The target is a LAGLIDADG homing endonuclease from Priestia, or possibly one domain of it.

Target sequence: MELLNGVTGFYIDLKDKPPATSLKQFKIHSYEAARTYNGELLECNDTDVHSNFLFSVLRISNKEVYVLLNKHYPFVAFASSVHEERITFVNDKELSFFFSAFYTILGAESLNEKLMYTRKKGSVLINNDNQLNSAELAQIAYWKPITLGEVLYNYWD

Starting minibinder sequence: MEESLSSFEEDLEGLSDFELEAFRYFLEKNKDFLKNNFESMTLKGKVIYYLFIEGLSREEVKEKFPDLSDEKIDKYMEEFKEIAKEAIEELSQ

Backbone model:
């Protein structure tokens, strides 16, 4: 999995800004996913100004699943719990099928891959395939994420 | 040689009768939503929609997306079949 420029929410050059994801569309998709699988949409919100992702909470068959949408790329992941300290990524075959019509689905195994980097003064050199800008590298040097998922879905703002 | 339009059953070759029935139910339940939200779909989603819901041929789909190759369509079809089988298996639990 390649880490694309600006995926963390940090930019150097406005020309590199990816397409913005829409909370309005995400709510529409999340509601219909719940309807499709005879469940409920419990919540669909922006996490606030400190994160790079939107989330919804679906209850299907008495299980709650978080659907996470990166604010800057149409990347959807699923989680069983979401906290600033840790996101527990899971796979969900039904929700993957529905959301794959509208988004790129990121698998839990890919998200849990180790971020490989060498520390430099105030920055890092990332060994994983990436297009991260210098502002993003500085954030990685500061926050010291462990996995690709912690880069793709973060609370660094 | 039998003339074959991209039919629903032929495009989903390799699914059991149960899987085909479950998939038809999903399409019927979501057909209007997918139609009304077509523009927010990925390229893959739009291609699958045209092939399965509108029943267009590959040639008709390629007319709509001039940069789309047969190889790309085959990739989308294989990915779609896999994800659909997994979802159907989960629903049948």
């Amino acid at each position: 999995m390649e880490l694309l420029n600006g995926v963390t929410g940090f930019y150097i050059d406005l020309k590199d800004k990816p397409p913005a994801t829409s909370l309005k569309q995400f709510k529409i998709h999340s509601y219909e996913a719940a309807r499709t699988y005879n469940g409920e949409l419990l919540e669909c919100n922006d996490t606030d100004v400190h994160s790079n992702f939107l989330f919804s909470v679906l209850r299907i068959s008495n299980k709650e699943v978080y659907v996470l949408l990166n604010k800057h790329y149409p990347f959807v992941a699923f989680a069983s719990s979401v906290h600033e300290e840790r996101i527990t990524f899971v796979n969900d075959k039904e929700l993957s099928f529905f959301f794959s019509a509208f988004y790129t689905i990121l698998g839990a195994e890919s998200l849990n891959e180790k971020l490989m980097y060498t520390r430099k003064k105030g920055s890092v050199l990332i060994n994983n395939d990436n297009q991260l800008n210098s502002a993003e590298l500085a954030q990685i040097a500061y926050w010291k994420p462990i996995t690709l998922g912690e880069v793709l879905y973060n609370y660094w703002d | 040689m039998e003339e074959s339009l991209s039919s629903f059953e032929e495009d989903l070759e390799g699914l059991s009768d149960f899987e085909l029935e479950a998939f038809r139910y999903f399409l019927e339940k979501n057909k209007d939503f997918l139609k009304n939200n077509f523009e927010s779909m990925t390229l893959k989603g739009k291609v699958i929609y045209y092939l399965f819901i509108e029943g267009l041929s590959r040639e008709e789909v390629k007319e709509k997306f001039p940069d789309l190759s047969d190889e790309k369509i085959d990739k989308y079809m294989e990915e779609f079949k896999e994800i659909a089988k997994e979802a159907i298996e989960e629903l049948s639990q």

Every structure here is predicted, and every verdict on binding is computed from those structures rather than measured.

A quick check on Phe80→Tyr with Glu86→Asp in the binder: is the prediction a gain, a loss or a wash? A loss. Tyr80 lies against the target's Phe97 as Phe80 did, and Asp86 still meets the target's Lys93. Nearby, however, the binder's Glu90 loses its hydrogen bond to the Lys93 backbone, and its Ile83 leaves the target's Ser96. The added hydroxyl or the shorter acid may unsettle this helix, but we cannot tell which. The starting design remains the parent, the best design so far and the one we build on.

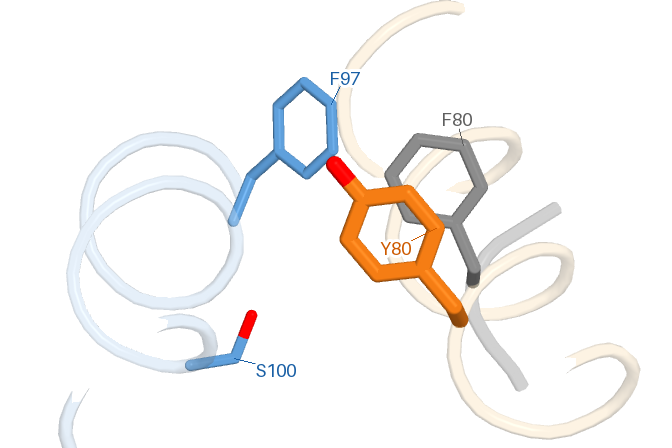
Phe80→Tyr beside the target's Phe97 and Ser100, with the old side chain in gray, the new one in orange and target residues in blue. Here and below, any dashes link polar atoms that lie close in one sampled model; the description keeps to bonds found in a majority of the models.

Is Ala87→Tyr with Leu91→His neutral for predicted binding? No, it is detrimental. On the same binder helix, Tyr87 reaches beyond the target's Phe97 to its Tyr37 and Glu94, while His91 hydrogen-bonds to Glu94 but gives up the leucine's contact with Tyr37. Elsewhere, the binder's Lys29 loses hydrogen bonds to the target's Arg35 and Asn38. Perhaps the new rings shift the binder enough to cost more than they add. We keep the parent.

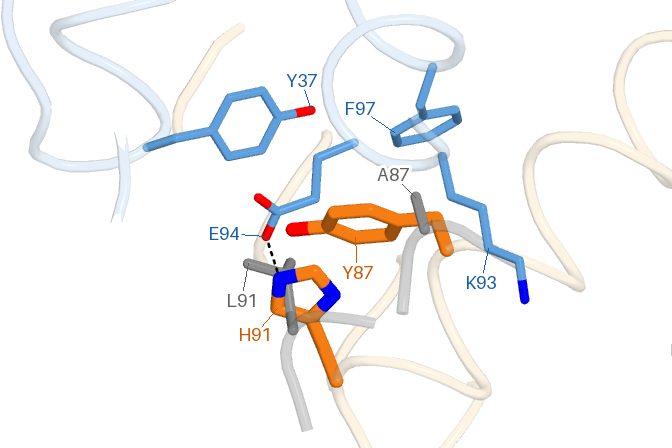
Ala87→Tyr and Leu91→His with the target's Tyr37, Lys93, Glu94 and Phe97.

If you tried Phe33→Thr with Ala84→Ser, what would you expect the model to say? A steep decline, with no reliable placement of the binder. In the parent, Phe33 sits on the binder's second helix and nestles among the target's Ile28, His29, Glu32, Phe98 and Phe102, while Ala84 touches the target's Phe97. Both replacements bring hydroxyls to largely nonpolar surfaces. Losing the big ring seems the likelier cause, though this mutant cannot separate the two, and we discard it.

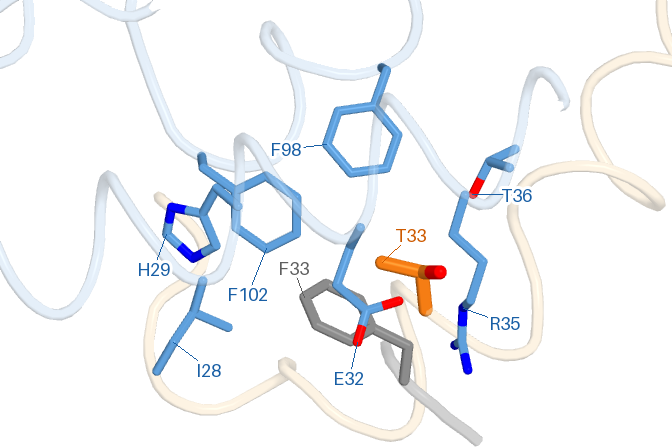
Phe33→Thr among the target's Ile28, His29, Glu32, Phe98 and Phe102.

Suppose someone claims that Thr42→Trp with Glu90→Arg is predicted to bind better than the parent: do you agree? You should disagree; it fares far worse, and the model cannot settle on a complex. The parent's Thr42, in a loop, makes a backbone-to-backbone hydrogen bond with the target's Ala101 and rests against its Phe102 and Tyr103. Tryptophan may be too bulky for so close an approach, and Arg90 would bring positive charge beside the target's Lys93. Either could be responsible, and neither is kept.

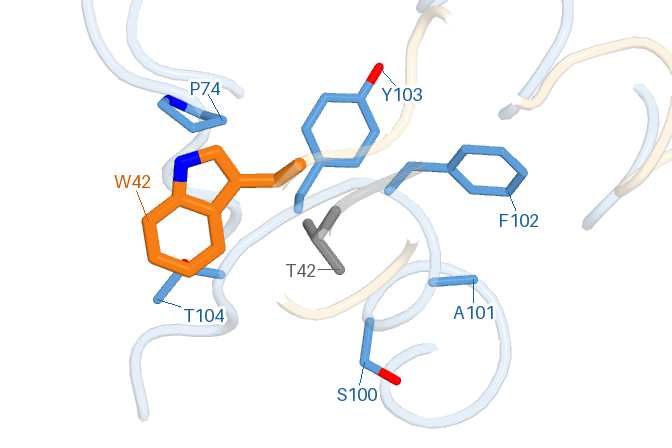
Thr42→Trp beside the target's Ser100, Ala101, Phe102 and Tyr103.

Does predicted binding rise after Phe23→His with Ala84→Leu? No, it falls. Both binder positions originally touch the target's Phe97. Leu84 still does, but the smaller, more polar His23 finds no lasting partner, and the binder's Ile83 again slips off the target's Ser96. Phe97 may prefer a nonpolar ring beside it, or the leucine may crowd a spot suited to alanine. The parent stands.

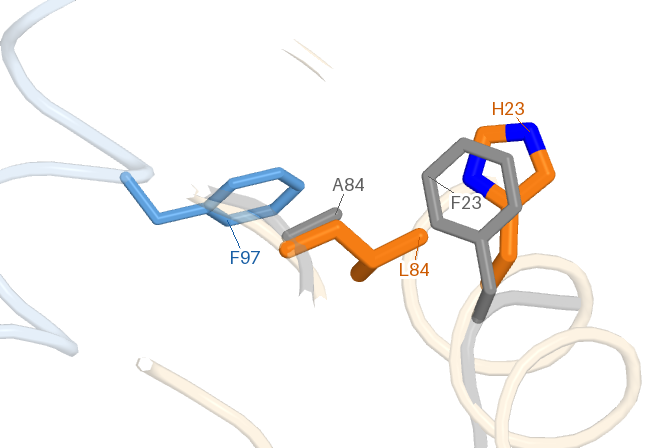
Ala84→Leu and Phe23→His around the target's Phe97.

What is the forecast for Phe33→Val with Leu91→Phe: gain, loss or wash? A large loss. Val33 still reaches the target's Glu32 and Phe98, but not its Ile28, His29 or Phe102. Phe91 loses the leucine's hold on the target's Tyr37 and Glu94, and the binder's Lys29 sheds some of its hydrogen bonds. Valine is nonpolar, so greasiness alone may not suffice at position 33, although the change at 91 clouds that inference. We drop both.

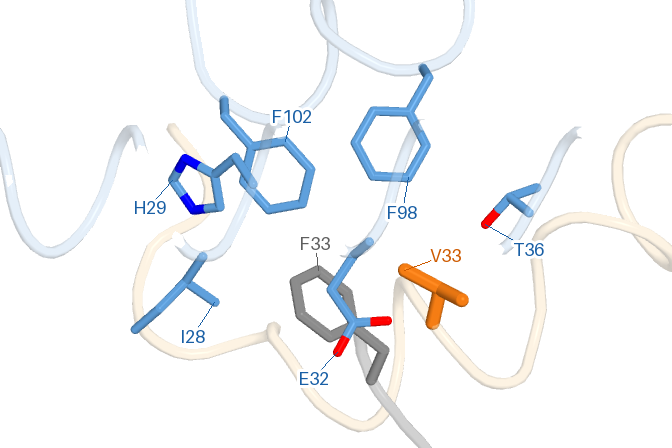
Phe33→Val with the target's Ile28, His29, Glu32, Phe98 and Phe102.

Would the model treat Thr42→Asn with Lys44→Arg as neutral? No, as beneficial. Asn42 keeps the backbone bond to the target's Ala101 and the contact with Phe102, and its amide adds hydrogen bonds to the backbone of the target's Ser100 and Tyr103. Lys44, on the binder's third helix, had no stable partner, whereas Arg44 also bonds to the Ser100 backbone. A target helix ends here, and helix ends expose carbonyls that welcome hydrogen-bond donors, which plausibly explains the gain. The pair shares the credit, and this mutant becomes the parent.

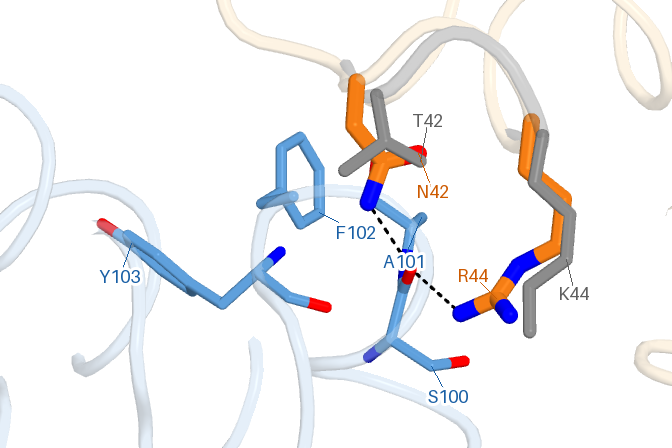
Thr42→Asn and Lys44→Arg beside the target's Ser100, Ala101, Phe102 and Tyr103.

What would you anticipate from the prediction for Lys29→His with Asn37→Tyr in the binder? A sharp decline. Lys29 hydrogen-bonds through its own backbone to the target's Arg35, and through its side chain to the backbone of the target's Thr36. The histidine replacing it only grazes Arg35. The binder's new Tyr37 rests on the target's Ile28, which the asparagine merely brushed, but that apparently cannot compensate. The lysine's reach probably matters, and we stay with the parent.

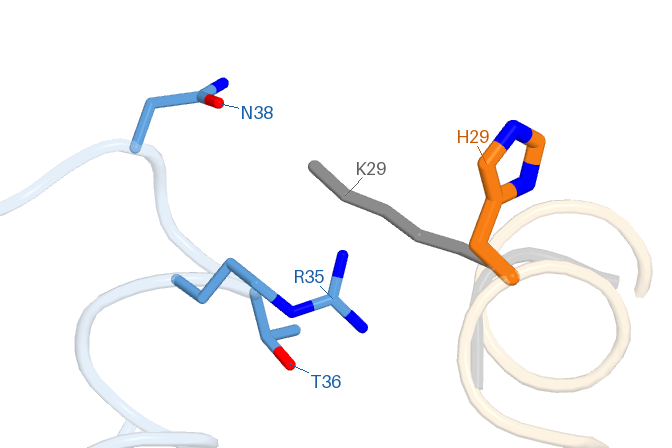
Lys29→His near the target's Arg35, Thr36 and Asn38.

Would you agree that Arg44→Thr with Glu86→Asn makes a better binder in the model? You should not; it is much worse. The short Thr44 loses the arginine's bond to the target's Ser100. Asn86 still touches the target's Lys93 but offers it no opposite charge, and the binder's Glu90 lets go of that lysine. Both mutants that shorten residue 86 have cost Glu90 its hydrogen bond, which suggests a role for the longer glutamate without proving it. Neither replacement is retained.

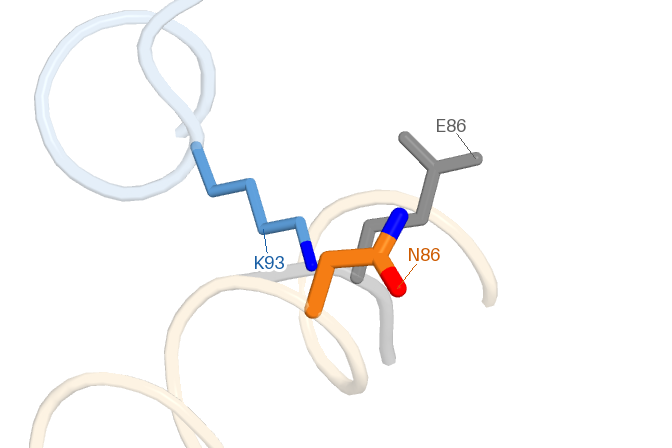
Glu86→Asn beside the target's Lys93.

Does computed binding go up with Arg44→Lys and Ile83→Leu? No, it stays about flat. Lys44 only skims the target's Ser100, where arginine made a hydrogen bond, and Leu83 meets the target's Phe97 much as isoleucine did. Both replacements preserve chemical character. Either each matters little or their effects cancel, and the parent is unchanged.

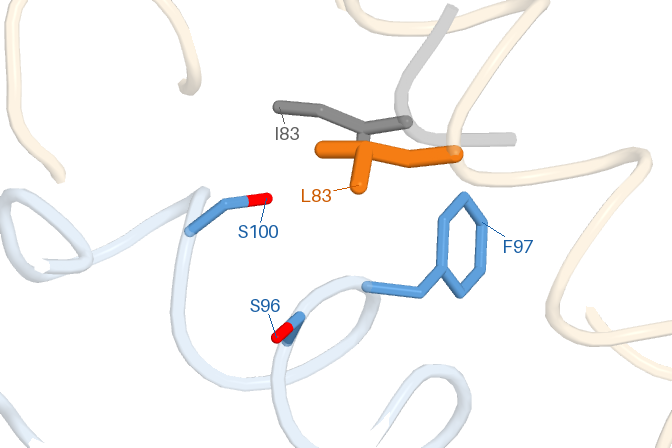
Ile83→Leu with the target's Ser96, Phe97 and Ser100.

Gain, loss or wash: what is predicted for Met41→Phe with Arg44→Lys? A heavy loss. Phe41, in the binder's loop, touches the target's Ala101 and Phe102 just as methionine did, but the binder's Phe33 loses the target's Ile28. Lys44 again scarcely reaches the target's Ser100. Since Lys44 was tolerated in the previous mutant, suspicion falls on Phe41, whose rigid ring may fit less well than a flexible methionine. The contacts alone hardly explain so large a drop. We keep the parent.

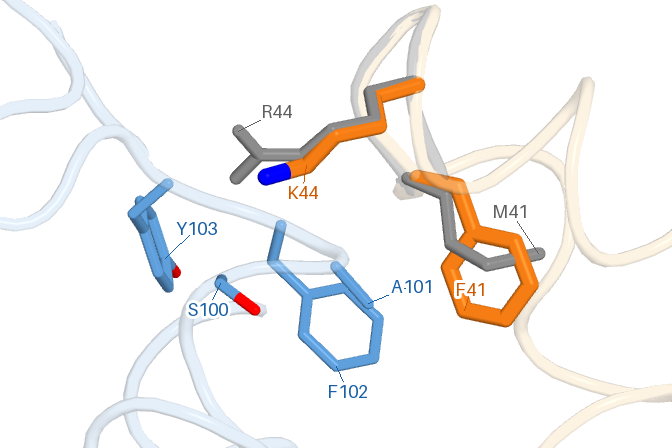
Met41→Phe and Arg44→Lys beside the target's Ser100, Ala101, Phe102 and Tyr103.

Is Phe33→Leu with Glu86→Met a neutral change in the calculation? No, it is severely detrimental, and no trustworthy complex emerges. Leucine lacks the broad, flat face that Phe33 presents to the target's Ile28, His29 and Phe102, and Met86 removes a negative charge beside the target's Lys93. Threonine, valine and leucine at position 33 have now all accompanied large predicted losses. Each came with another replacement, but the pattern points to the ring, and this mutant is set aside.

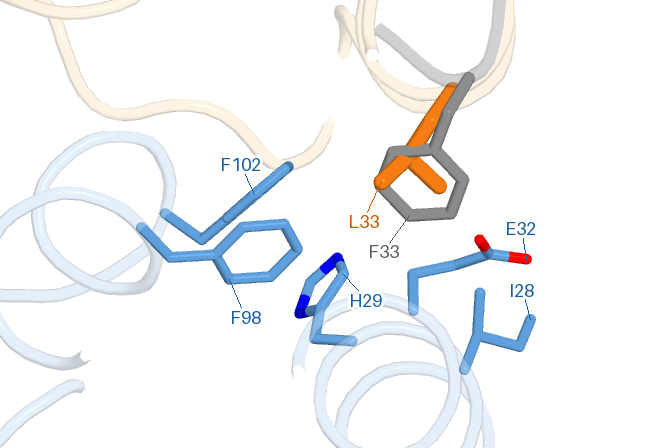
Phe33→Leu among the target's Ile28, His29, Glu32, Phe98 and Phe102.

If you made Ser40→Thr with Ile83→Leu, what predicted outcome would you expect? An improvement. Thr40, at the end of the binder's second helix, keeps the serine's hydrogen bond to the target's His29 and its contact with the target's Gln25. Leu83 only brushes the target's Phe97 and Ser100, and the binder's Phe33 loses the target's Phe98, so the contacts do not explain the gain. Leu83 appeared earlier in a neutral pair, which hints that threonine's extra methyl helps, perhaps by steadying the hydroxyl. Both replacements enter the new parent.

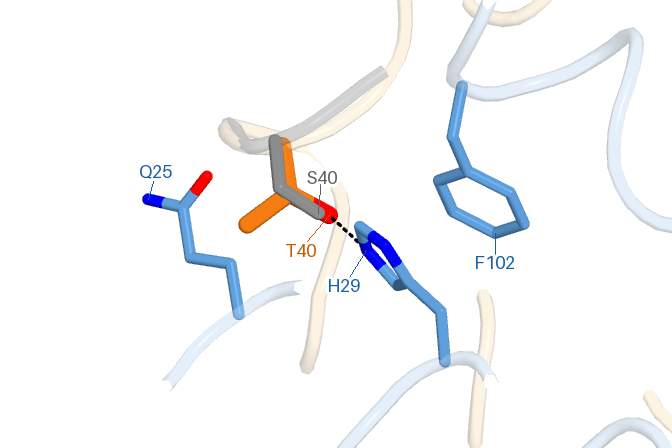
Ser40→Thr with the target's Gln25, His29 and Phe102.

Here is a claim: Phe80→Glu with Glu90→Gln beats the parent in predicted binding. Do you agree? You should; it comes out better. The binder's Glu90 sat close to the target's Asp92 and Glu94, negative beside negative. Gln90 removes that repulsion, keeps the hydrogen bond to the target's Lys93 backbone, and lies against Lys93 and Glu94. Meanwhile the binder's Phe26 and Leu91 pick up the target's Tyr37, and its Arg44 shifts from the backbone of the target's Ser100 to the side chain. Glu80 all but abandons the target's Phe97, so charge relief at 90 is the more natural explanation, though it is not isolated. This mutant is now the parent.

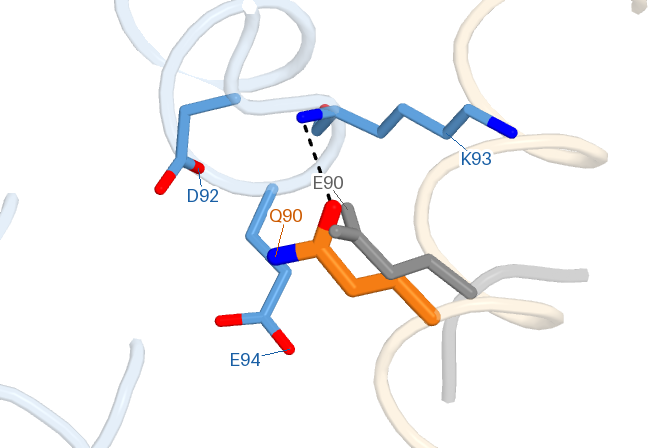
Glu90→Gln beside the target's Asp92, Lys93 and Glu94.

Does the model show binding rising after Lys29→Glu with Asn42→Ala? No, it falls. Lys29 was hydrogen-bonded to the target's Arg35, Thr36 and Asn38, whereas Glu29 holds on to nothing. Glutamate might look attractive near an arginine, but it cannot donate hydrogen bonds to backbone carbonyls as lysine can. Ala42 keeps the backbone bond to the target's Ala101 and the contact with Phe102, yet loses the bond to Ser100. Both replacements remove a donor, and neither is adopted.

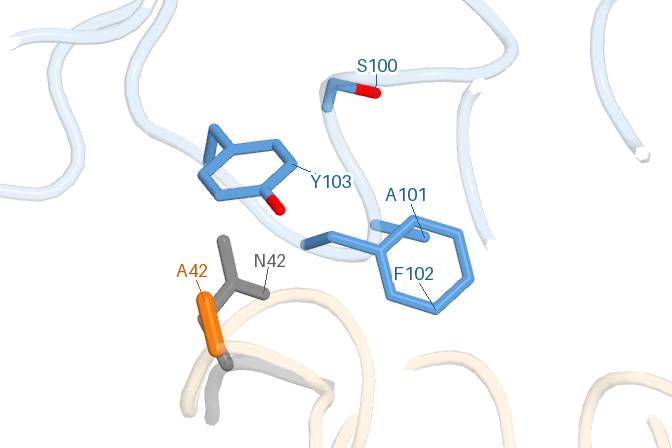
Asn42→Ala beside the target's Ser100, Ala101, Phe102 and Tyr103.

The best design overall therefore carries Ser40→Thr, Thr42→Asn, Lys44→Arg, Phe80→Glu, Ile83→Leu and Glu90→Gln. It is predicted to bind far better than the starting design, and its interface is modelled with confidence.

Final minibinder sequence: MEESLSSFEEDLEGLSDFELEAFRYFLEKNKDFLKNNFETMNLRGKVIYYLFIEGLSREEVKEKFPDLSDEKIDKYMEEEKELAKEAIEQLSQ

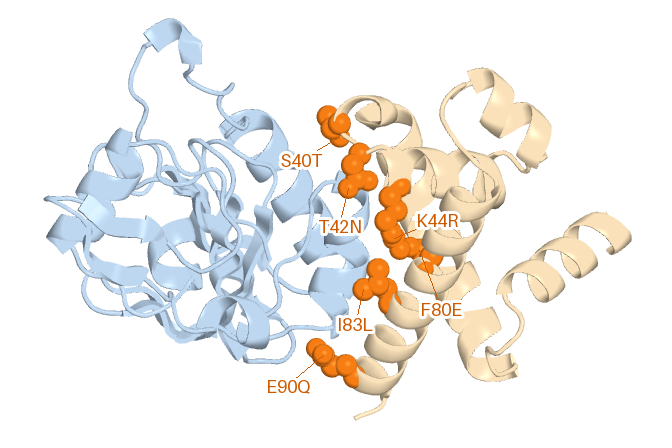
The final complex, with the target in pale blue, the binder in pale orange and the side chains that differ from the start as orange spheres.

So what does this target want from a binder? Remembering that every replacement came in a pair, the predictions favor a nonpolar core: a phenylalanine at binder position 33 against the target's Ile28, His29 and Phe102, a methionine at 41 over its Ala101 and Phe102, and a leucine at 91 by its Tyr37. Around the target's Phe97 they favor the binder's Phe23 and Phe26 with small alanines at 84 and 87, while the ring at 80 appears dispensable.

At the edges of that core, they favor hydrogen-bond donors on the binder: Lys29 for the target's backbone at Arg35 and Thr36, Thr40 for its His29, and Asn42 and Arg44 for the helix end around its Ser100. Beside the target's Lys93 they favor glutamate at binder position 86 and a neutral amide at 90. They argue against shrinking residue 33, placing bulky rings at 41, 42, 87 or 91, stripping the donors from 29 and 42, and putting either charge at 90, where the target offers both acids and a lysine.